Interviewer: The target is an anti-sigma factor antagonist from Streptomyces, with this sequence: MDREAVGTADLGRLRVEVRQVGHTAVFTPSGELDHHTADVLAEPLGAAVDAGVTRLVIDCANLAFCDSTGLNVLLGARLRVEAIGGAVHLAAMRPTVARVFEITGAEAVFTLHDTLDQALQE

The starting minibinder reads: SNEEEEKKELIKRIEELVKKVKEEAKKGSKKVEELAEKLIEIYLEKVEKSGYKLKALRGAVNHLNMVLQILKKAPDEEAEELLEQMLAHQ

Computed backbone of the complex, before any changes:
Amino acid sequence: MDREAVGTADLGRLRVEVRQVGHTAVFTPSGELDHHTADVLAEPLGAAVDAGVTRLVIDCANLAFCDSTGLNVLLGARLRVEAIGGAVHLAAMRPTVARVFEITGAEAVFTLHDTLDQALQE
Amino acid sequence: SNEEEEKKELIKRIEELVKKVKEEAKKGSKKVEELAEKLIEIYLEKVEKSGYKLKALRGAVNHLNMVLQILKKAPDEEAEELLEQMLAHQ
């Protein structure tokens, strides 16, 4: 069946670009952060913390979907980076993703910014 | 082993979540109930097809918990929209 024949499409539903802006690592996920794609974001976040980066900004402008698995990736990154004195910032979330954060209570544990520029001002 | 113990705990948690989701879904519109039951079927099928591997079990727990939170906290019209979006992303 076409769905199973393109299993890599499930794995390709998220791309994450990483760049350094000053002392900040900026992660730009494009697509869907869910059970199938969680590692695509979790791995570069973990690598940045392992390298000693303490300011992580996730530009959510192109993040179309985030479920509980995606939230756990972000919570895990927050715990790890806070252990070395850093923080996770989320920027520019779309309303539907922001509603998921509200329903789950996740909005209370993250620093949220309306725009990427605001997240980078620190 | 610690892995076998974690699998048993996750399976128990999945069973509990399925029961709770079904109970909450009955309180919503018929469409909400239908969407929730479709999602349950999909998540359980994924676990079975994986051979009950830890990653699939953890994924099912995560997704079922989100469905439950939507059913508990969102009014019917919003719940329909959110559940349809979850279904479309399977």
């Amino acid at each position: 069946m076409d769905r199973e024949a393109v299993g890599t499409a499930d794995l390709g539903r998220l791309r994450v670009e990483v760049r350094q802006v000053g002392h900040t690592a900026v992660f730009t996920p494009s697509g869907e952060l869910d059970h199938h794609t969680a590692d695509v974001l979790a791995e570069p976040l973990g690598a940045a913390v392992d390298a000693g980066v303490t300011r992580l900004v996730i530009d959510c402008a192109n993040l179309a979907f985030c479920d509980s698995t995606g939230l756990n990736v972000l919570l895990g990154a927050r715990l790890r980076v806070e252990a070395i004195g850093g923080a996770v910032h989320l920027a520019a979330m779309r309303p539907t993703v922001a509603r998921v954060f509200e329903i789950t209570g996740a909005e209370a544990v993250f620093t949220l910014h309306d725009t990427l520029d605001q997240a980078l001002q620190e | 082993s610690n892995e076998e113990e974690e699998k048993k705990e996750l399976i128990k948690r999945i069973e509990e979540l399925v029961k709770k989701v079904k109970e909450e879904a009955k309180k919503g519109s018929k469409k909400v109930e239908e969407l929730a039951e479709k999602l349950i079927e999909i998540y359980l099928e994924k676990v079975e097809k994986s051979g009950y591997k830890l990653k699939a079990l953890r994924g099912a727990v995560n997704h079922l918990n989100m469905v439950l939170q939507i059913l508990k906290k969102a009014p019917d019209e919003e719940a329909e929209e959110l559940l349809e979006q979850m279904l479309a992303h399977q």

Designer: All the structures and outcomes here are computed rather than measured, with each effect coming from a comparison of predicted interfaces.

Interviewer: The first substitution in the binder is Glu78→Lys. What does the glutamate touch, and what happens?

Designer: Glu78, on the fourth helix, lies against the target's Arg99 and forms a salt bridge with it. The mutant is predicted to bind more weakly, so the starting sequence remains the working design. No reliable placement on the target emerges, but a likely cause is that an attractive pair of charges becomes a repulsive one.

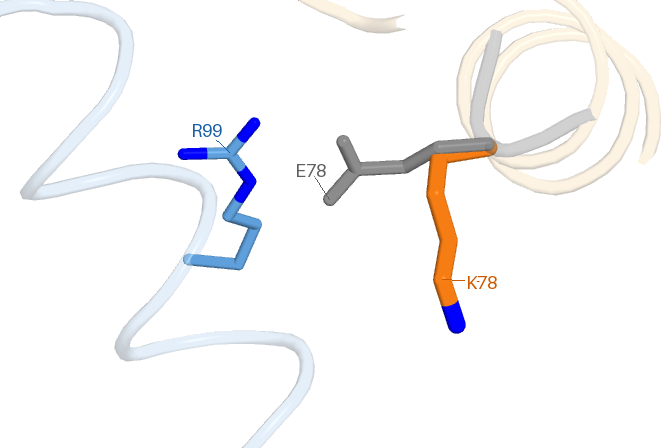
Glu78→Lys beside target Arg99, overlaid on the earlier design's pose, with the old side chain in gray, the new one in orange and the target in blue. Throughout, dashed lines are the polar contacts of just the one model drawn; a bond that most other predictions lack is treated as absent in the text.

Interviewer: What about Leu82→Ile, on the same helix?

Designer: Leu82 only grazes the target's Ile103. The substitution is predicted to boost binding, and it joins the working design. Isoleucine lightly touches target Val100 as well as Ile103, while binder Asn62 loses a backbone hydrogen bond to target Ser68 and binder His63 comes away from target His35. The different branching may suit this hydrophobic patch, though such faint contacts don't really explain the gain.

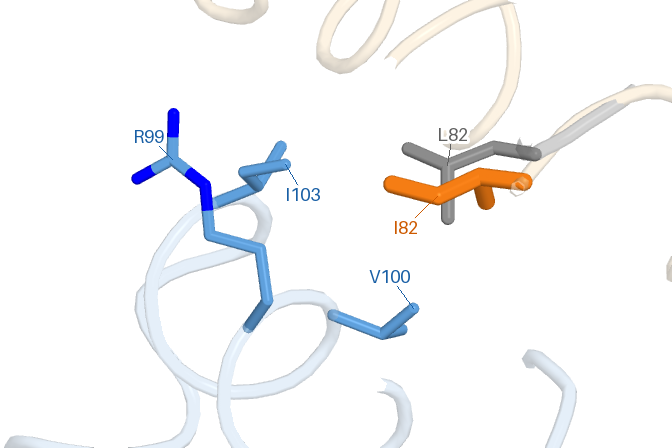
Leu82→Ile, with target Arg99, Val100 and Ile103.

Interviewer: How do Met66→Phe and Gln85→Glu fare together?

Designer: Met66, on the third helix, nestles against the target's Asp67, Ser68 and Thr104, and Gln85, on the fourth, rests on its Phe65. This pair is predicted to diminish binding and is dropped. The modelled complex is too uncertain to show new contacts. A rigid ring might fit poorly where methionine can bend, or the new negative charge might be unwelcome, but this mutant can't separate those possibilities.

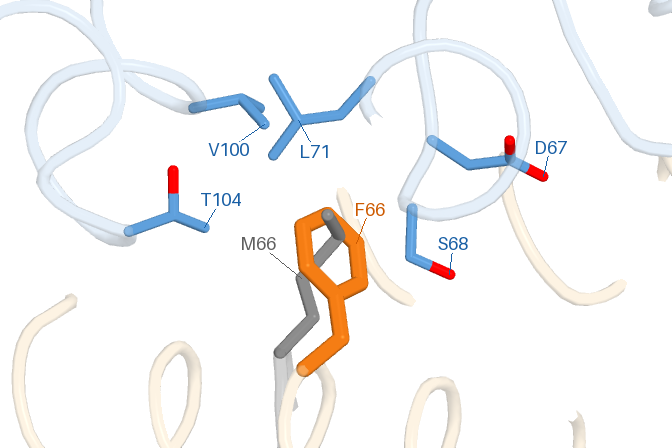
Met66→Phe among target Asp67, Ser68, Leu71, Val100 and Thr104.

Interviewer: And Tyr43→Asp?

Designer: Tyr43 sits on the second helix and has no consistent contact with the target. Predicted binding is about the same, so the tyrosine stays. Aspartate doesn't engage the target either, which probably explains why such a different side chain matters so little.

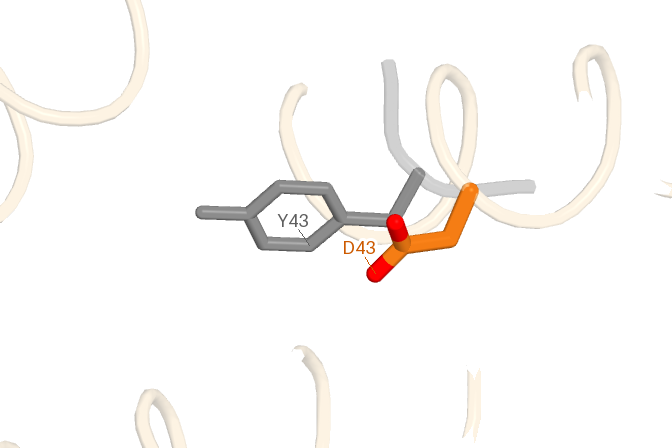
Tyr43→Asp, with no target residue near enough to draw.

Interviewer: What does Leu44→Lys do next door?

Designer: Leu44 also lacks a lasting partner on the target. The mutant is predicted to bind about as well as the working design, which keeps its leucine. Lysine finds no steady contact, so this spot appears to lie outside the interface.

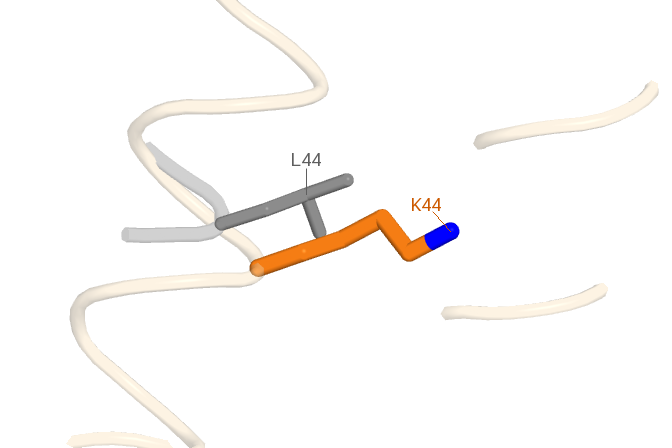
Leu44→Lys, with no target residue within drawing distance.

Interviewer: Back on the fourth helix, what happens with His89→Met?

Designer: His89 hydrogen-bonds to the target's Glu32 and presses against both that residue and Phe65. With methionine, the design is predicted to bind more weakly, and histidine is retained. The mutant can't be positioned with confidence. Methionine offers hydrophobic surface but cannot donate a hydrogen bond to a carboxylate, which may be the cost.

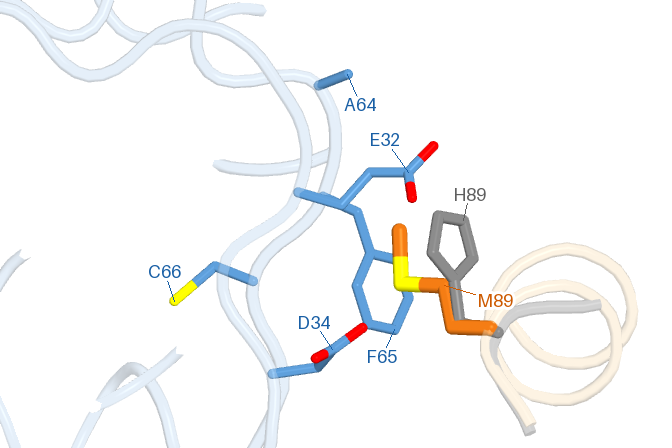
His89→Met overlaid on the earlier design's pose, near target Glu32, Asp34 and Phe65.

Interviewer: And His89→Phe?

Designer: This replaces the same histidine, with its contacts to target Glu32 and Phe65, by another ring. It too is predicted to diminish binding and is set aside. Again there is no trustworthy arrangement to inspect. Taken with methionine, it suggests that bulk and aromaticity are not enough, and that histidine's polar nitrogens matter.

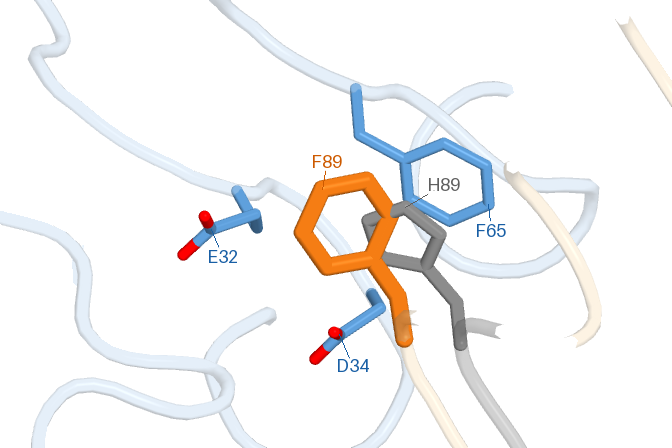
His89→Phe, with target Glu32, Asp34 and Phe65.

Interviewer: What does Gln85→Glu do by itself?

Designer: Gln85 leans on the target's Phe65. Glutamate there is predicted to make the design bind more weakly, so it isn't kept. It still lies against Phe65 and has nearly the same shape, which points to charge: the target has acidic residues in this region, including Glu32. This may account for some of the earlier loss alongside Met66→Phe, leaving the effect of that phenylalanine unknown.

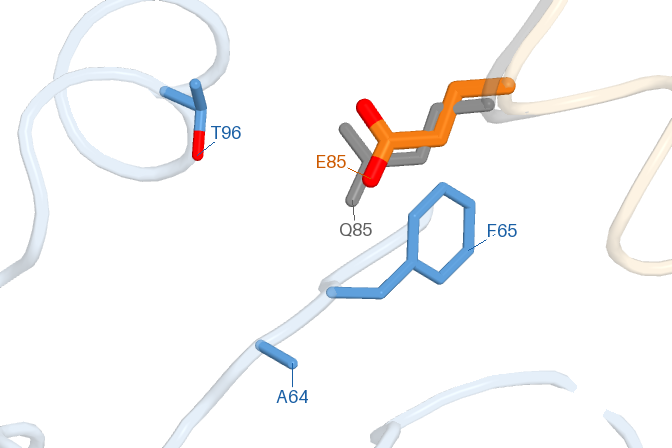
Gln85→Glu near target Ala64, Phe65 and Thr96.

Interviewer: What comes of combining Lys73→Arg with Glu78→Tyr?

Designer: Lys73, on the third helix, lies along target Ile103, hydrogen-bonds to its backbone and also makes a backbone hydrogen bond with target Arg99. Glu78 has its salt bridge to that arginine. The mutant is predicted to bind far more weakly, and neither substitution is carried forward. Its position on the target is unresolved. Losing the salt bridge would fit the Glu78→Lys result, although the change at 73 could contribute.

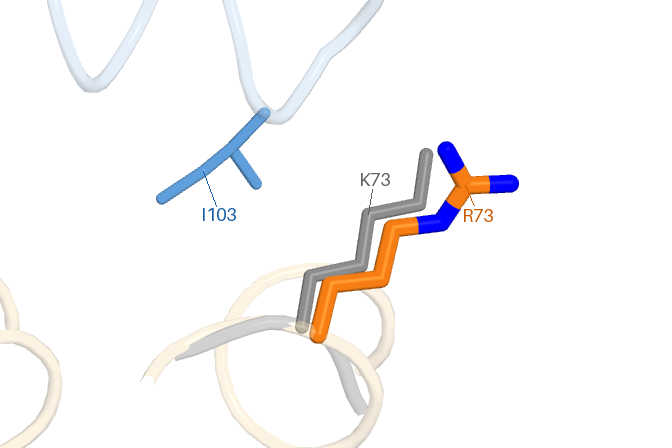
Lys73→Arg beside target Ile103, superimposed on the earlier design's pose.

Interviewer: How about His63→Ala with Gln85→Lys?

Designer: In the working design, His63 on the third helix hydrogen-bonds to target Ser68, and Gln85 contacts target Phe65. Together the substitutions are predicted to boost binding greatly, and both are adopted. Ala63 just brushes Ser68, Lys85 keeps the contact with Phe65, and binder His89 gains a backbone hydrogen bond to target His36. A small residue at 63 may let the helix settle better, and a positive charge at 85 may suit surroundings that disfavor glutamate. Neither can be given the credit alone.

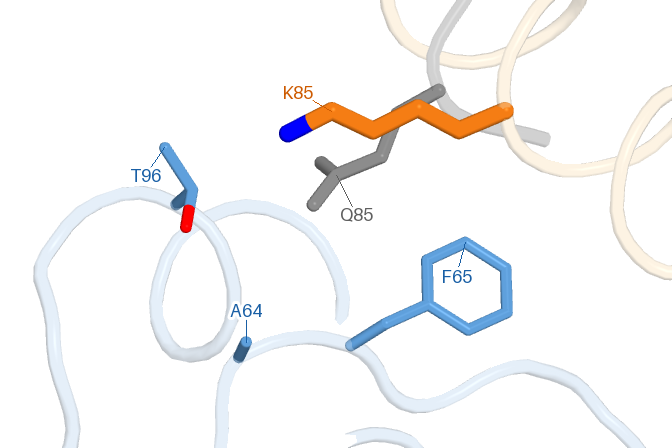
Gln85→Lys, with target Ala64, Phe65 and Thr96.

Interviewer: At those same positions, what do Ala63→Ile and Lys85→Arg give?

Designer: They replace alanine's light touch on target Ser68 and lysine's contact with target Phe65. The result is predicted to bind much more weakly, so Ala63 and Lys85 remain. Isoleucine still scarcely meets Ser68, while arginine trades the Phe65 contact for a hydrogen bond to the backbone of target Ala64. Binder Met66 loses a contact it had acquired with target Leu71, and binder His89 loses its bond to target His36. Either extra bulk at 63 or the redirected side chain at 85 could be shifting the interface.

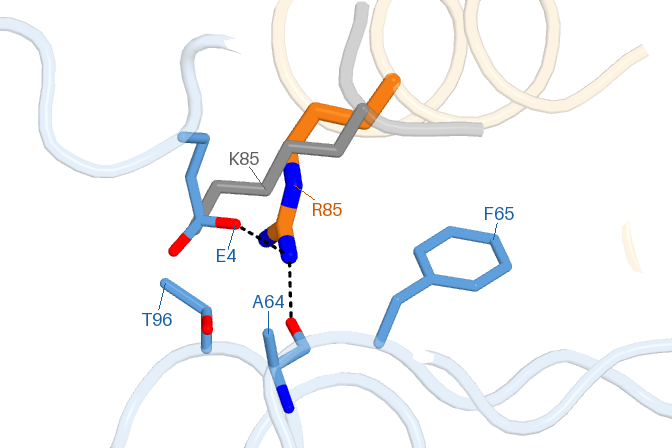
Lys85→Arg among target Glu4, Ala64, Phe65 and Thr96.

Interviewer: And Ala63→Asn alone?

Designer: Ala63 has only that slight contact with target Ser68. Asparagine is predicted to diminish binding and is not taken up. It does form a hydrogen bond to Ser68, but binder Met66 again parts from target Leu71. Histidine made a bond to that serine too, so my inference is that small size at 63 is worth more than this hydrogen bond.

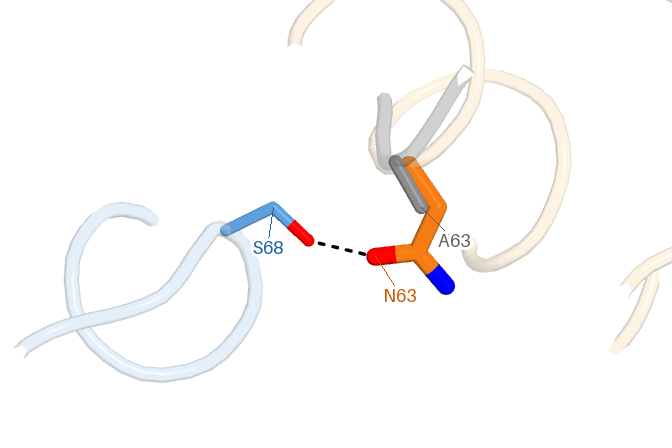
Ala63→Asn beside target Ser68.

Interviewer: What happens with Ala74→Trp?

Designer: Ala74 is in the loop between the third and fourth helices, just within reach of the target's Arg99 and Ile103. This mutant is predicted to bind far more weakly, and alanine stays. The prediction settles on no dependable complex. Tryptophan may simply be too large for a spot so close to where the binder's Lys73 and Glu78 meet the target.

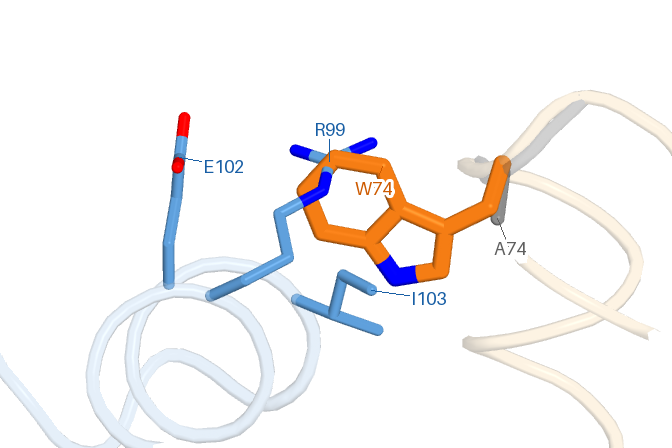
Ala74→Trp placed on the earlier design's pose, with target Arg99, Glu102 and Ile103.

Interviewer: What about Glu78→Trp together with His89→Asn?

Designer: Glu78 pairs with target Arg99. His89 now touches the target's Glu32, Asp34 and Phe65, with a hydrogen bond to Glu32 and a backbone one to His36. Replacing both is predicted to diminish binding sharply, so the working design is unchanged. New contacts can't be read with any confidence. Both positions have been sensitive on their own, and disturbing the two ends of the interface at once is a plausible cause.

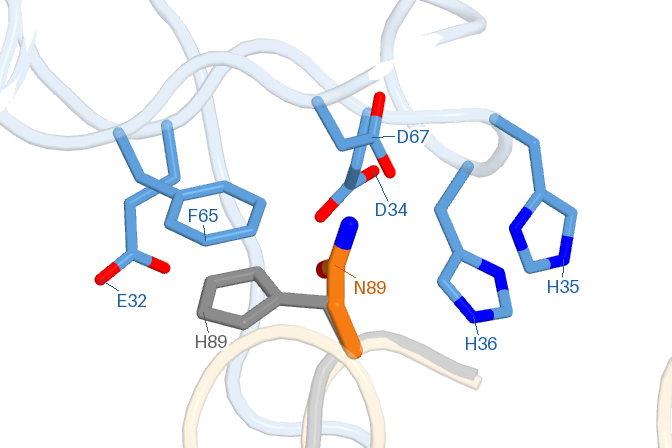
His89→Asn overlaid on the earlier design's pose, among target Glu32, Asp34, His35, His36, Phe65 and Asp67.

Interviewer: How does Glu78→Ala compare with the working design?

Designer: It trims away the side chain that reaches target Arg99. The mutant is predicted to bind much more weakly and is discarded. Its placement is uncertain, but the comparison is informative because alanine adds neither bulk nor an opposing charge. That suggests the glutamate's own interaction with Arg99 is what is missed, which fits all the replacements seen at 78.

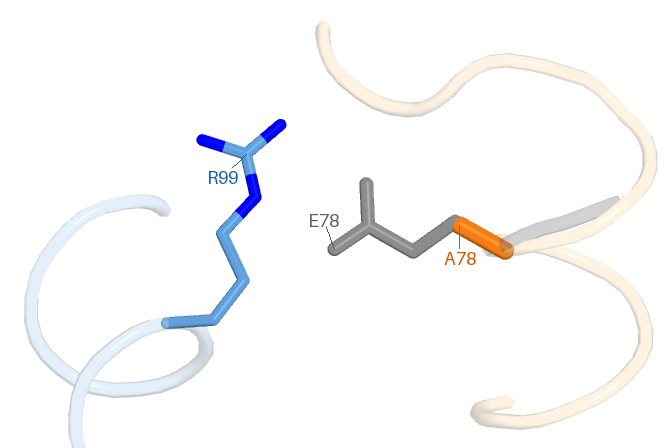
Glu78→Ala beside target Arg99, laid over the earlier design's pose.

Interviewer: On the third helix, what do Asn62→Ser and Met66→Gln do?

Designer: Asn62 skims the target's Ser68 and Asn72, while Met66 fits against its Asp67, Ser68, Leu71, Val100 and Thr104. The pair is predicted to diminish binding and is left behind. Serine keeps the same faint contacts. Glutamine stays against Asp67 and Ser68 and hydrogen-bonds to the Ser68 backbone, but gives up Leu71, Val100 and Thr104. Elsewhere, binder Ile82 settles onto target Val100, while binder His89 loses its contact with target Asp34 and its bond to target His36. Lost hydrophobic contact at 66 is a reasonable explanation, though the serine's share isn't isolated.

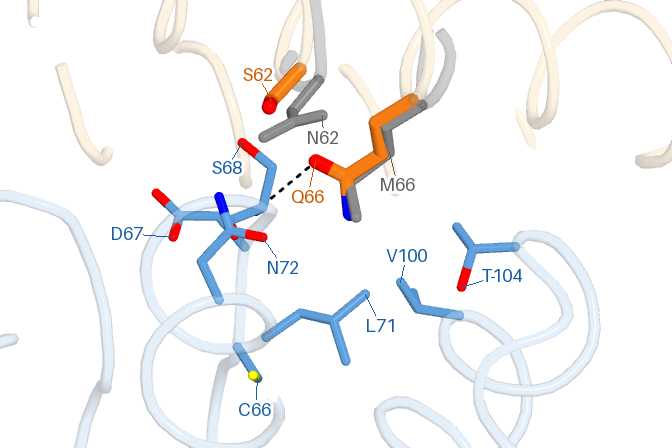
Met66→Gln and Asn62→Ser, with target Asp67, Ser68, Leu71, Asn72, Val100 and Thr104.

Interviewer: And Asn62→Arg?

Designer: The starting point is again asparagine's marginal contact with target Ser68 and Asn72. With arginine, the design is predicted to bind more tightly, and this becomes the working design. Arg62 lies firmly against Asn72, although binder Gln69 loses contact with target Ile103. The longer side chain probably reaches a surface that asparagine and serine only approach. No salt bridge appears, so a role for its charge is unclear.

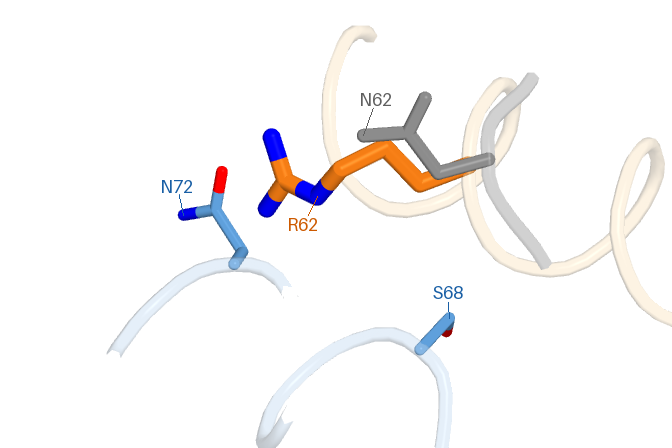
Asn62→Arg near target Ser68 and Asn72.

Interviewer: What is the effect of Met86→Leu?

Designer: Met86, on the fourth helix, sits against the target's Phe65. Leucine is predicted to boost binding and is carried forward. It contacts target Asp67 instead, and binder Met66 lets go of target Leu71, so that contact doesn't seem essential. Leucine favors helices and has less flexibility to lose on binding, which may help, but the contacts alone don't account for the gain.

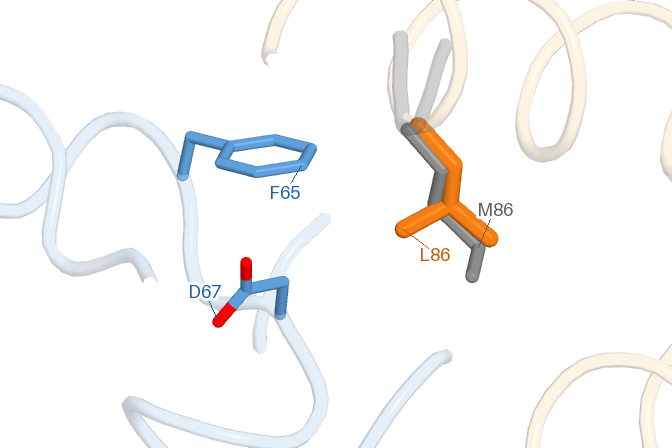
Met86→Leu, with target Phe65 and Asp67.

Interviewer: What about Gln90→Ser?

Designer: Gln90, just past the fourth helix at the binder's C terminus, makes a backbone hydrogen bond to target His36. Predicted binding is essentially unchanged, and glutamine stays. Serine only glances off the target's His35 and His36, but binder His89 picks up contact with target Asp34 and a backbone hydrogen bond to target His35. These changes may offset each other.

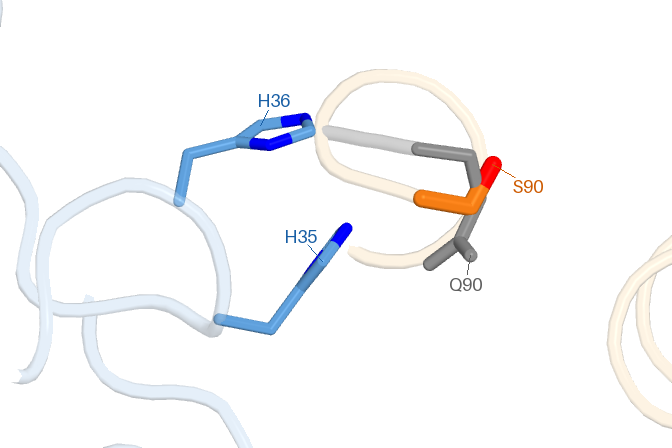
Gln90→Ser beside target His35 and His36.

Interviewer: Which design comes out best overall?

Designer: The one carrying Asn62→Arg, His63→Ala, Leu82→Ile, Gln85→Lys and Met86→Leu. It is predicted to bind far more tightly than the starting design, and its interface is modelled with confidence.

Its sequence is: SNEEEEKKELIKRIEELVKKVKEEAKKGSKKVEELAEKLIEIYLEKVEKSGYKLKALRGAVRALNMVLQILKKAPDEEAEEILEKLLAHQ

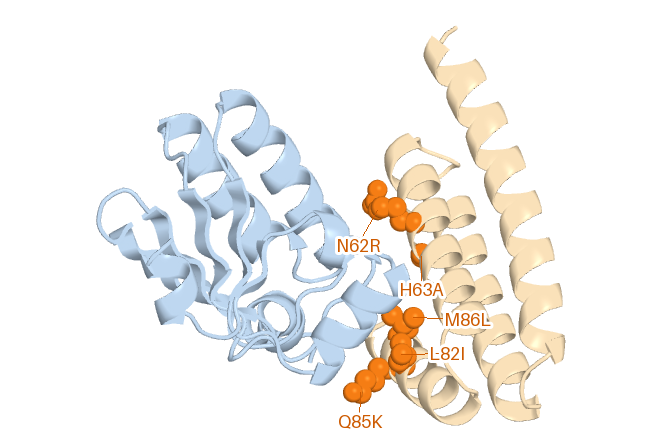
The whole final complex, with the target in pale blue, the binder in pale orange and the side chains that differ from the start as orange spheres.

Interviewer: So what does this target want from a binder?

Designer: The predictions favor an interface carried mainly by the binder's third and fourth helices, with polar anchors at its ends. One is glutamate at 78, making a salt bridge to target Arg99. Another is histidine at 89, hydrogen-bonding to target Glu32 while resting on target Phe65.

Between them, the predictions favor close fit: a long arginine at 62 to reach target Asn72, a small alanine at 63 facing target Ser68, isoleucine at 82 near target Val100 and Ile103, and leucine at 86 against target Asp67. The best design also has a flexible, hydrophobic Met66 reaching target Val100 and Thr104, Lys73 along target Ile103, and Lys85 on target Phe65, though support for those choices comes from paired substitutions.

They disfavor removing the acid at 78, putting nonpolar residues at 89, placing a negative charge at 85, and adding bulk at 63 or 74. A new hydrogen bond is no assurance of tighter predicted binding when the surrounding fit suffers. The substitutions at 43, 44 and 90 make little predicted difference, so those positions look like the most tolerant of change.